Designing an antibody against holo-[acyl-carrier-protein] synthase

The target is bacterial holo-[acyl-carrier-protein] synthase: MVVGVGIDICENDRISEMLGKYKERFLNRVFTPEEVSYCLKKKDPIPHLAARFAVKEAFIKALGMRRDLTISYRDVGLKGSEGKKDIHVTGKLAEMLETKTVSSVHFSISHARDYSNACVILERG

The starting antibody Fv, numbered sequentially along each chain: VH: QVQLQESGPGLVQPSQSLSITCTVSGFSLTDYDIHWVRQSPGKGLEWLGVILFFGLEFYNAAFISRLSISKDNSKSQVFFKMNSLQTNDTAIYFCVRMKPGKYYNIYWGQGTLVTVSA VL: DVLMTQTPLSLPVSLGDQASISCRSSQTLVASYGYIFLEWYLQKPGQSPKLLIYKASNRASGVPDRFSGSGSGTDFTLKISRVEAADLGVYYCFQQNSDPPTFGGGTKLEIK

This is the structural model for those sequences.
């Protein structure tokens, strides 16, 4: 049973500007160390970071959370290698999954030159 | 039709707190970053901090111990609070809309004068 | 903090003259991913600043083509090819490449 769906589209230039302006403070506040390590190995990290940002936004939307609430973007992220990525959820967001009895979290990402997007589906049972 | 309007107390006594509300119209706070800048005769223009479109804040280190920025997207309001004011905090305070990315659009509020006087 | 030094502090001109305003940063402005976040603003008396140039050389929407920005590294220039009465006021440069973002001290463009 689907209990939540979220989608987000992210401009790649929005991420590159935040990196340029806020540097490690942006990276460390938004991404897990594993996400940073994976993305920075790429020749162009920006679409990969943008896709992961979109996953976090889509996940939050799927939970039905208001963005004006205090949340940690590091509590949801992608883990693993090319072709075997999984979504990892910790902290307060993991507690919310348990409260909603979510048994499965599904995601897909896509990106083009200028945009990255993500879809997240929360399933019970 | 894009507008930003600051509303503040005008006069504040030393050691007290300053609260300014920036009310916006013609756009969504979920799409734009809101920056705070002040202007004084002695120091000119100073960048104070930002609340990003997705809710994350960054502050000028010189102000971080006494400044907080928050927002309510549904009310189209951004809130600026600065504690422990002194006379050298007298300035015009602005909220500024910026959109990062390939399309660069910047709008300033009219500003609100805050005078810190015993 | 990166210090942004503007010269001159005051620039008296006759209408129709070319004007040139310099902004020098105390550190090289080199952003990751190829962006230099250097902006120029004009503040007219009694008004809020308005964006003229972003990313060092791009004109903002509605800004006449007599305004041009150039420069890289530590040295940036705003040029006005033919000064009009509407161009009078104080010009500021602003950098966002280093934290905290910082403004220059301003250059007042005024009639001789």
């Amino acid at each position: 049973m689907v209990v939540g769906v979220g989608i987000d589209i992210c401009e790649n230039d929005r991420i590159s500007e935040m990196l340029g302006k806020y540097k490690e403070r942006f990276l460390n506040r938004v991404f897990t160390p594993e996400e940073v390590s994976y993305c920075l190995k790429k020749k162009d990290p920006i679409p990969h970071l943008a896709a992961r940002f979109a996953v976090k936004e889509a996940f939050i939307k799927a939970l039905g959370m208001r963005r004006d609430l205090t949340i940690s973007y590091r509590d949801v992220g992608l883990k693993g290698s090319e072709g075997k990525k999984d979504i990892h959820v910790t902290g307060k967001l993991a507690e919310m999954l348990e409260t909603k009895t979510v048994s499965s979290v599904h995601f897909s990402i896509s990106h083009a030159r200028d945009y990255s997007n993500a879809c997240v589906i929360l399933e019970r049972g | 039709q894009v507008q930003l309007q600051e509303s503040g107390p005008g006069l504040v006594q030393p050691s007290q707190s300053l609260s300014i509300t920036c009310t916006v119209s013609g756009f969504s706070l979920t799409d734009y970053d809101i920056h705070w800048v002040r202007q004084s005769p002695g120091k000119g223009l100073e960048w104070l901090g930002v609340i990003l479109f997705f809710g994350l804040e960054f502050y000028n280190a010189a102000f971080i111990s006494r400044l907080s920025i928050s927002k309510d997207n549904s009310k189209s309001q951004v809130f600026f609070k600065m504690n422990s004011l002194q006379t050298n905090d007298t300035a015009i305070y602005f909220c500024v809309r910026m959109k990062p990315g390939k399309y660069y659009n910047i709008y300033w509020g009219q500003g609100t004068l805050v005078t810190v006087s015993a | 903090d990166v210090l942004m030094t503007q010269t001159p502090l005051s620039l008296p001109v006759s209408l129709g003259d070319q004007a040139s305003i310099s902004c020098r940063s105390s550190q090289t402005l080199v952003a990751s991913y190829g962006y230099i976040f250097l902006e120029w603003y004009l503040q007219k008396p009694g008004q809020s600043p308005k964006l003229l140039i972003y990313k060092a050389s791009n004109r903002a929407s509605g800004v006449p083509d007599r305004f041009s920005g150039s420069g890289s590294g530590t040295d940036f220039t705003l040029k006005i090819s033919r000064v009009e009465a509407a161009d009078l006021g104080v010009y500021y440069c602003f950098q966002q490449n280093s934290d905290p973002p910082t403004f220059g001290g301003g250059t007042k463009l005024e009639i001789k």

Every structure and binding outcome here is computed, and none comes from an experiment.

Problem. What happens with H:D31S in CDR-H1 and H:F54P in CDR-H2? (H: and L: mark the antibody's heavy and light chains; unprefixed residues are the target's.)

Solution. Predicted affinity decreases sharply, so the starting antibody remains the working design. H:Ser31 retains the backbone hydrogen bond to Arg14. H:Phe54 lies against Met18, Val30, Phe53 and Tyr73, whereas proline loses Met18 and Val30 and adds a backbone hydrogen bond to Arg67. Poorer filling of this hydrophobic patch may be responsible.

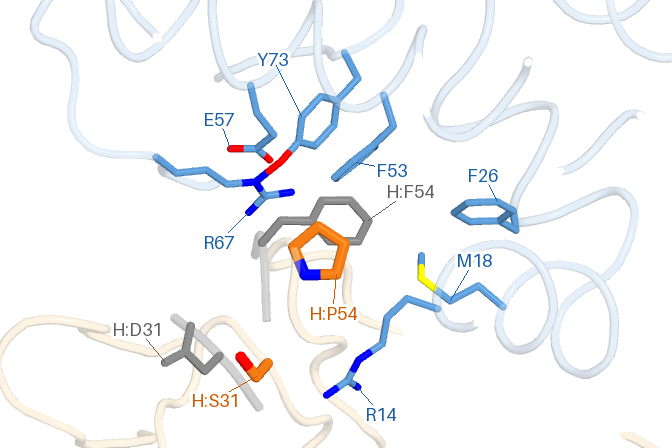
H:F54P and H:D31S near Arg14, Met18, Phe53 and Tyr73, with old side chains gray, new ones orange and target residues blue. The close-ups each come from a single predicted structure, whose polar contacts are dashed; only those that persist from model to model count as bonds in the text.

Problem. How does H:F58T in CDR-H2 fare with L:Y33F in CDR-L1?

Solution. The predicted effect is strongly negative, and both are dropped. H:Phe58 rests on Tyr22 and Arg25; threonine offers only a hydrogen bond to Arg25, and H:Val50 also loses Tyr22. L:Phe33 keeps Ile46 but gives up Leu19. Either loss of packing could matter.

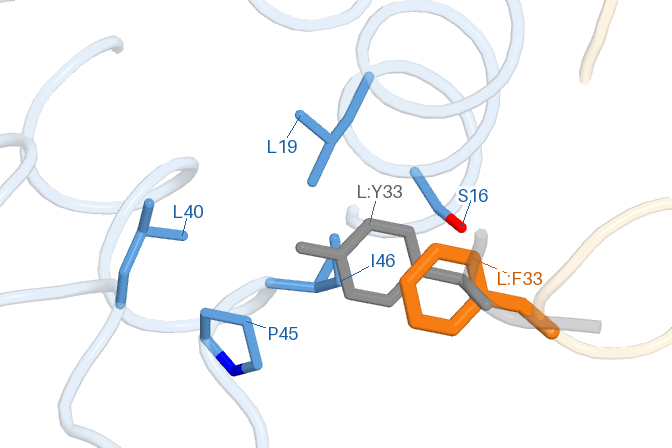
L:Y33F near Ser16, Leu19 and Ile46.

Problem. What does H:L56N do in CDR-H2?

Solution. It is predicted to destabilize the complex greatly and is discarded. Leucine packs against Arg29, plausibly along the nonpolar stretch of its side chain, which would suit asparagine less. The mutant has no reliable pose, so its contacts are unknown.

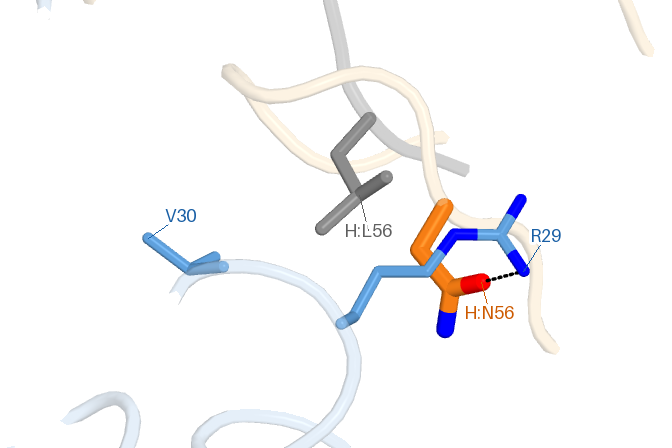
H:L56N beside Arg29 and Val30.

Problem. What follows from H:M98E in CDR-H3 together with L:Y33L?

Solution. Predicted affinity increases, and this mutant becomes the working design. H:Met98 has no consistent target contact, but glutamate forms a salt bridge with Lys21. L:Leu33 keeps Leu19 and trades Ile46 for Ser16, while nearby L:Tyr35 gains contacts with Ser16 and Glu17. The new charge pair is an appealing explanation, though either mutation could contribute.

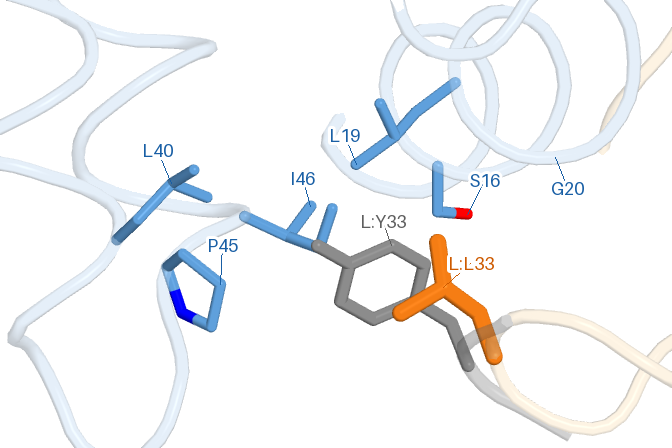
L:Y33L near Ser16, Leu19 and Ile46.

Problem. Does H:K99R in CDR-H3 make a difference?

Solution. The predicted effect is positive, and the mutation is carried forward. Lysine only grazes Arg14. Arginine reaches Glu11 and forms a salt bridge, which apparently outweighs both the like charge of nearby Arg14 and the loss of H:Thr30's backbone hydrogen bond to Arg67.

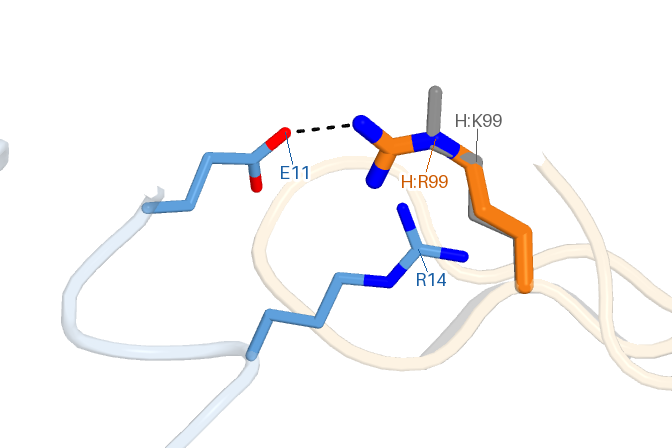
H:K99R with Glu11 and Arg14.

Problem. What if H:F58G is combined with L:F37H in CDR-L1?

Solution. Predicted affinity falls steeply, and neither is kept. Glycine removes the ring lying on Tyr22 and Arg25, while histidine puts a more polar ring where L:Phe37 meets Glu17, Gly20 and Lys21. No dependable pose emerges to show which matters more.

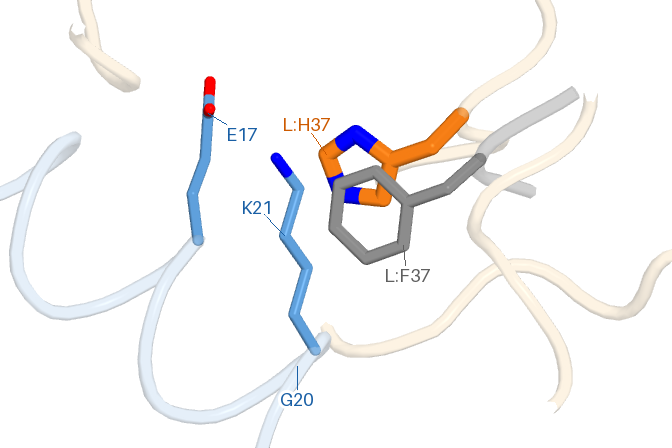
L:F37H near Glu17, Gly20 and Lys21.

Problem. How does the complex respond to H:G101L in CDR-H3 and L:Q96R in CDR-L3?

Solution. The pair is predicted to destabilize it severely, so the working design stands. H:Gly101's backbone hydrogen bond to Glu17 gives way to leucine packing against Glu11, Asp13 and Arg14, a charged setting for a greasy group. L:Gln96 packs against Lys21, whereas arginine brings a like charge close to it. Both changes look unfavorable.

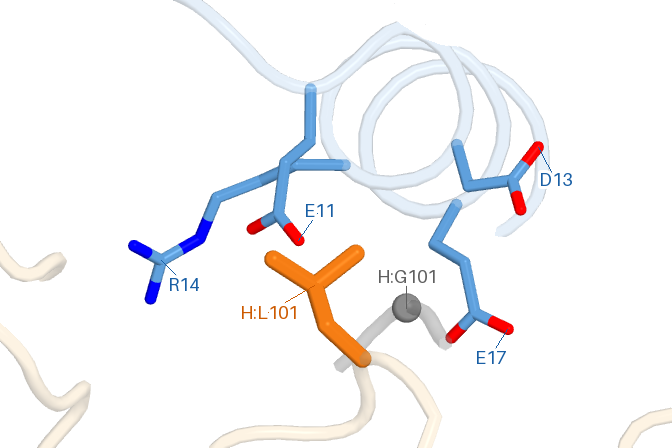
H:G101L among Glu11, Asp13, Arg14 and Glu17.

Problem. What comes of H:F54L with L:K55E in CDR-L2?

Solution. A large decrease in predicted affinity rules this mutant out. H:Leu54 still touches Val30, Phe53 and Tyr73, adding a backbone hydrogen bond to Tyr73, but misses Met18. L:Glu55 cannot reproduce lysine's salt bridge with Glu17. The charge reversal could account for much of the loss, so leucine's own cost is uncertain.

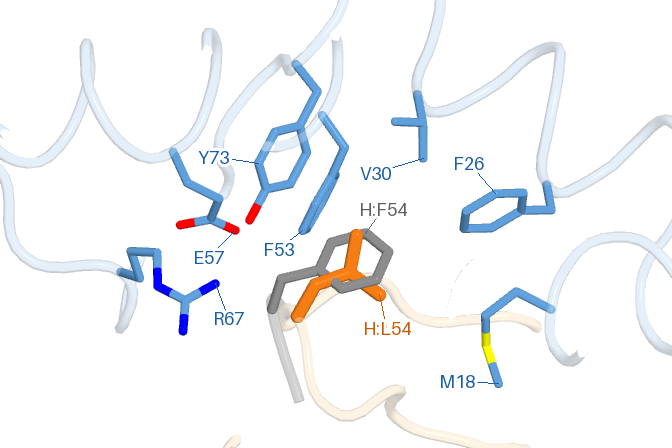
H:F54L near Met18, Val30, Phe53 and Tyr73.

Problem. What is the effect of L:S32L in CDR-L1 plus L:Q96W?

Solution. Predicted affinity is essentially unchanged, and neither is adopted. L:Leu32 stays against Gly20 but lacks serine's hydrogen bond to its backbone. L:Trp96 packs on Lys21, as glutamine does. Both sites may tolerate uncharged bulk, or the effects may cancel.

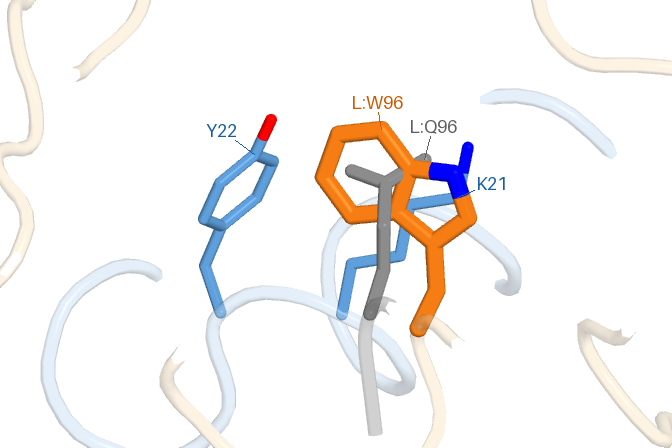
L:Q96W beside Lys21 and Tyr22.

Problem. How does H:F54D fare alongside L:N97K in CDR-L3?

Solution. The predicted effect is heavily negative, and the mutant is set aside. Aspartate makes no stable contact with the hydrophobic patch that phenylalanine covers, probably because its charge favors water. L:Lys97 loses asparagine's backbone hydrogen bond to Lys23. The pose also shifts, separating H:Asp31 and H:Phe53 from Arg14.

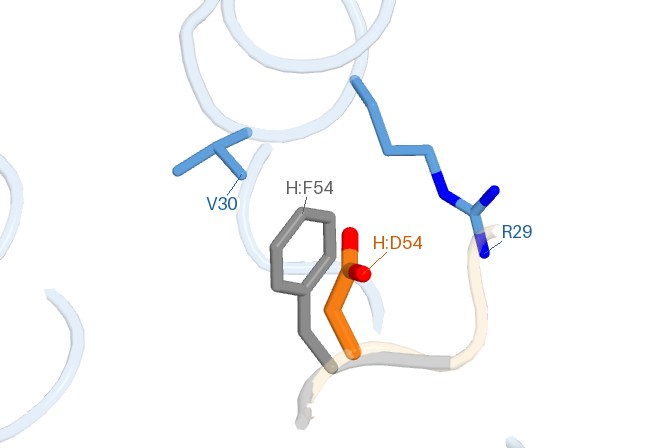
H:F54D near Arg29 and Val30, with the old binder laid onto the new pose.

Problem. What happens when H:F58S accompanies L:N97D?

Solution. Predicted affinity decreases greatly, leaving the working design as it is. Serine, like threonine, hydrogen-bonds to Arg25 but abandons Tyr22, and H:Val50 again loses Tyr22 too. L:Asp97 lacks the backbone bond to Lys23. The recurring pattern suggests that H:58 needs a large side chain, although no mutant isolates it.

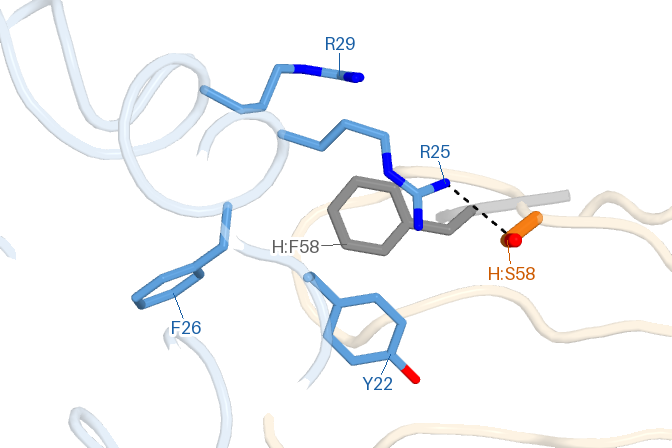
H:F58S near Tyr22, Arg25 and Phe26.

Problem. What results from L:K55R with L:D99I in CDR-L3?

Solution. The predicted effect is about neutral, and the pair is not retained. L:Arg55 preserves the salt bridge with Glu17. L:Ile99 exchanges aspartate's salt bridge with Arg25 for packing against Tyr22 and Arg25, perhaps a roughly even trade.

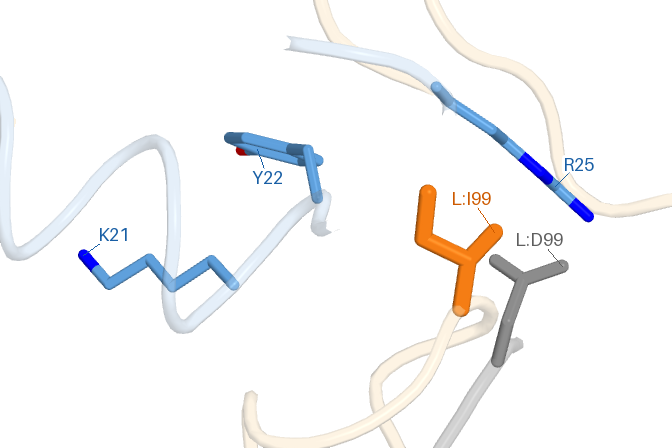
L:D99I near Lys21, Tyr22 and Arg25.

Problem. What does H:R99E do?

Solution. It is predicted to destabilize the complex, so arginine stays. Glutamate removes the like-charge pairing with Arg14 but forfeits the salt bridge to Glu11 and only brushes Glu17. Reaching Glu11 seems to matter more than avoiding Arg14.

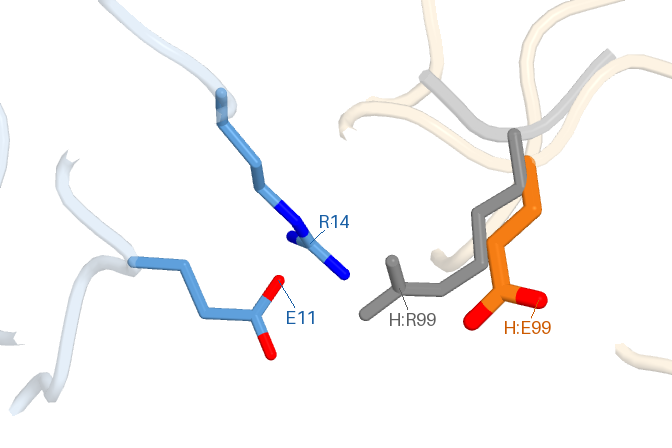
H:R99E with Glu11 and Arg14.

Problem. How do H:F53Y in CDR-H2 and H:P100L in CDR-H3 perform together?

Solution. They are predicted to stabilize the complex, and both join the working design. H:Tyr53 keeps phenylalanine's contacts with Arg14, Met18 and target Phe53. H:Pro100 packs only on Glu17, whereas leucine also reaches Met18 and Lys21. In addition, H:Leu52 gains Met18 and L:Gln96 hydrogen-bonds to Lys21. Fuller coverage of this helix may explain the gain, though the mutations are not tested separately.

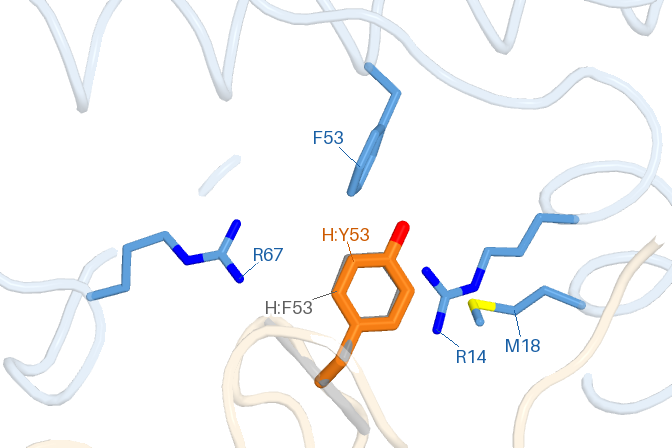
H:F53Y near Arg14, Met18 and target Phe53.

The best design carries H:F53Y, H:M98E, H:K99R, H:P100L and L:Y33L. Its interface is confidently modelled, and its predicted affinity is far above that of the starting antibody.

Its sequence is: VH: QVQLQESGPGLVQPSQSLSITCTVSGFSLTDYDIHWVRQSPGKGLEWLGVILYFGLEFYNAAFISRLSISKDNSKSQVFFKMNSLQTNDTAIYFCVRERLGKYYNIYWGQGTLVTVSA VL: DVLMTQTPLSLPVSLGDQASISCRSSQTLVASLGYIFLEWYLQKPGQSPKLLIYKASNRASGVPDRFSGSGSGTDFTLKISRVEAADLGVYYCFQQNSDPPTFGGGTKLEIK

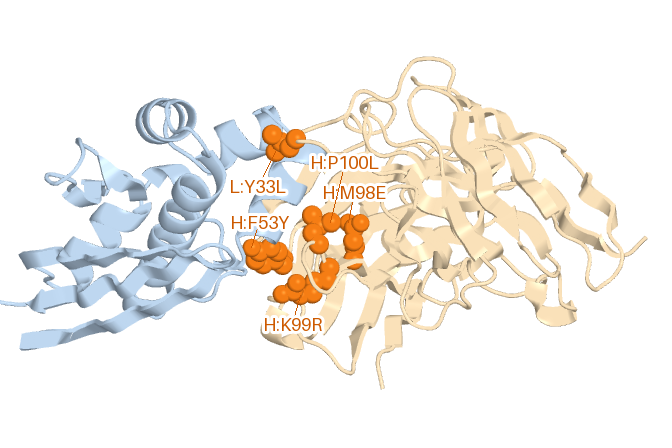
The final complex, with the target pale blue, the antibody pale orange and side chains that differ from the start as orange spheres.

For this target, the predictions favor large nonpolar side chains in CDR-H2: an aromatic ring at H:53 against Arg14, Met18 and target Phe53, phenylalanine at H:54 on the patch around Met18, Val30 and Tyr73, leucine at H:56 against Arg29, and phenylalanine at H:58 over Tyr22 and Arg25. Leucines at H:100 and L:33 and phenylalanine at L:37 cover the helical stretch from Glu17 to Lys21.

Around this packing, they favor matched charges: glutamate at H:98 for Lys21, arginine at H:99 for Glu11, and lysine or arginine at L:55 for Glu17. H:Gly101 and L:Asn97 supply backbone hydrogen bonds that appear worth preserving.

They disfavor small or polar replacements at H:54, H:56 and H:58, acids at H:99 or L:55, bulk at H:101, positive charge at L:96 and either charge at L:97. Only the preferences at H:56 and H:99 rest on single mutations; the others are inferred from paired changes and modelled contacts.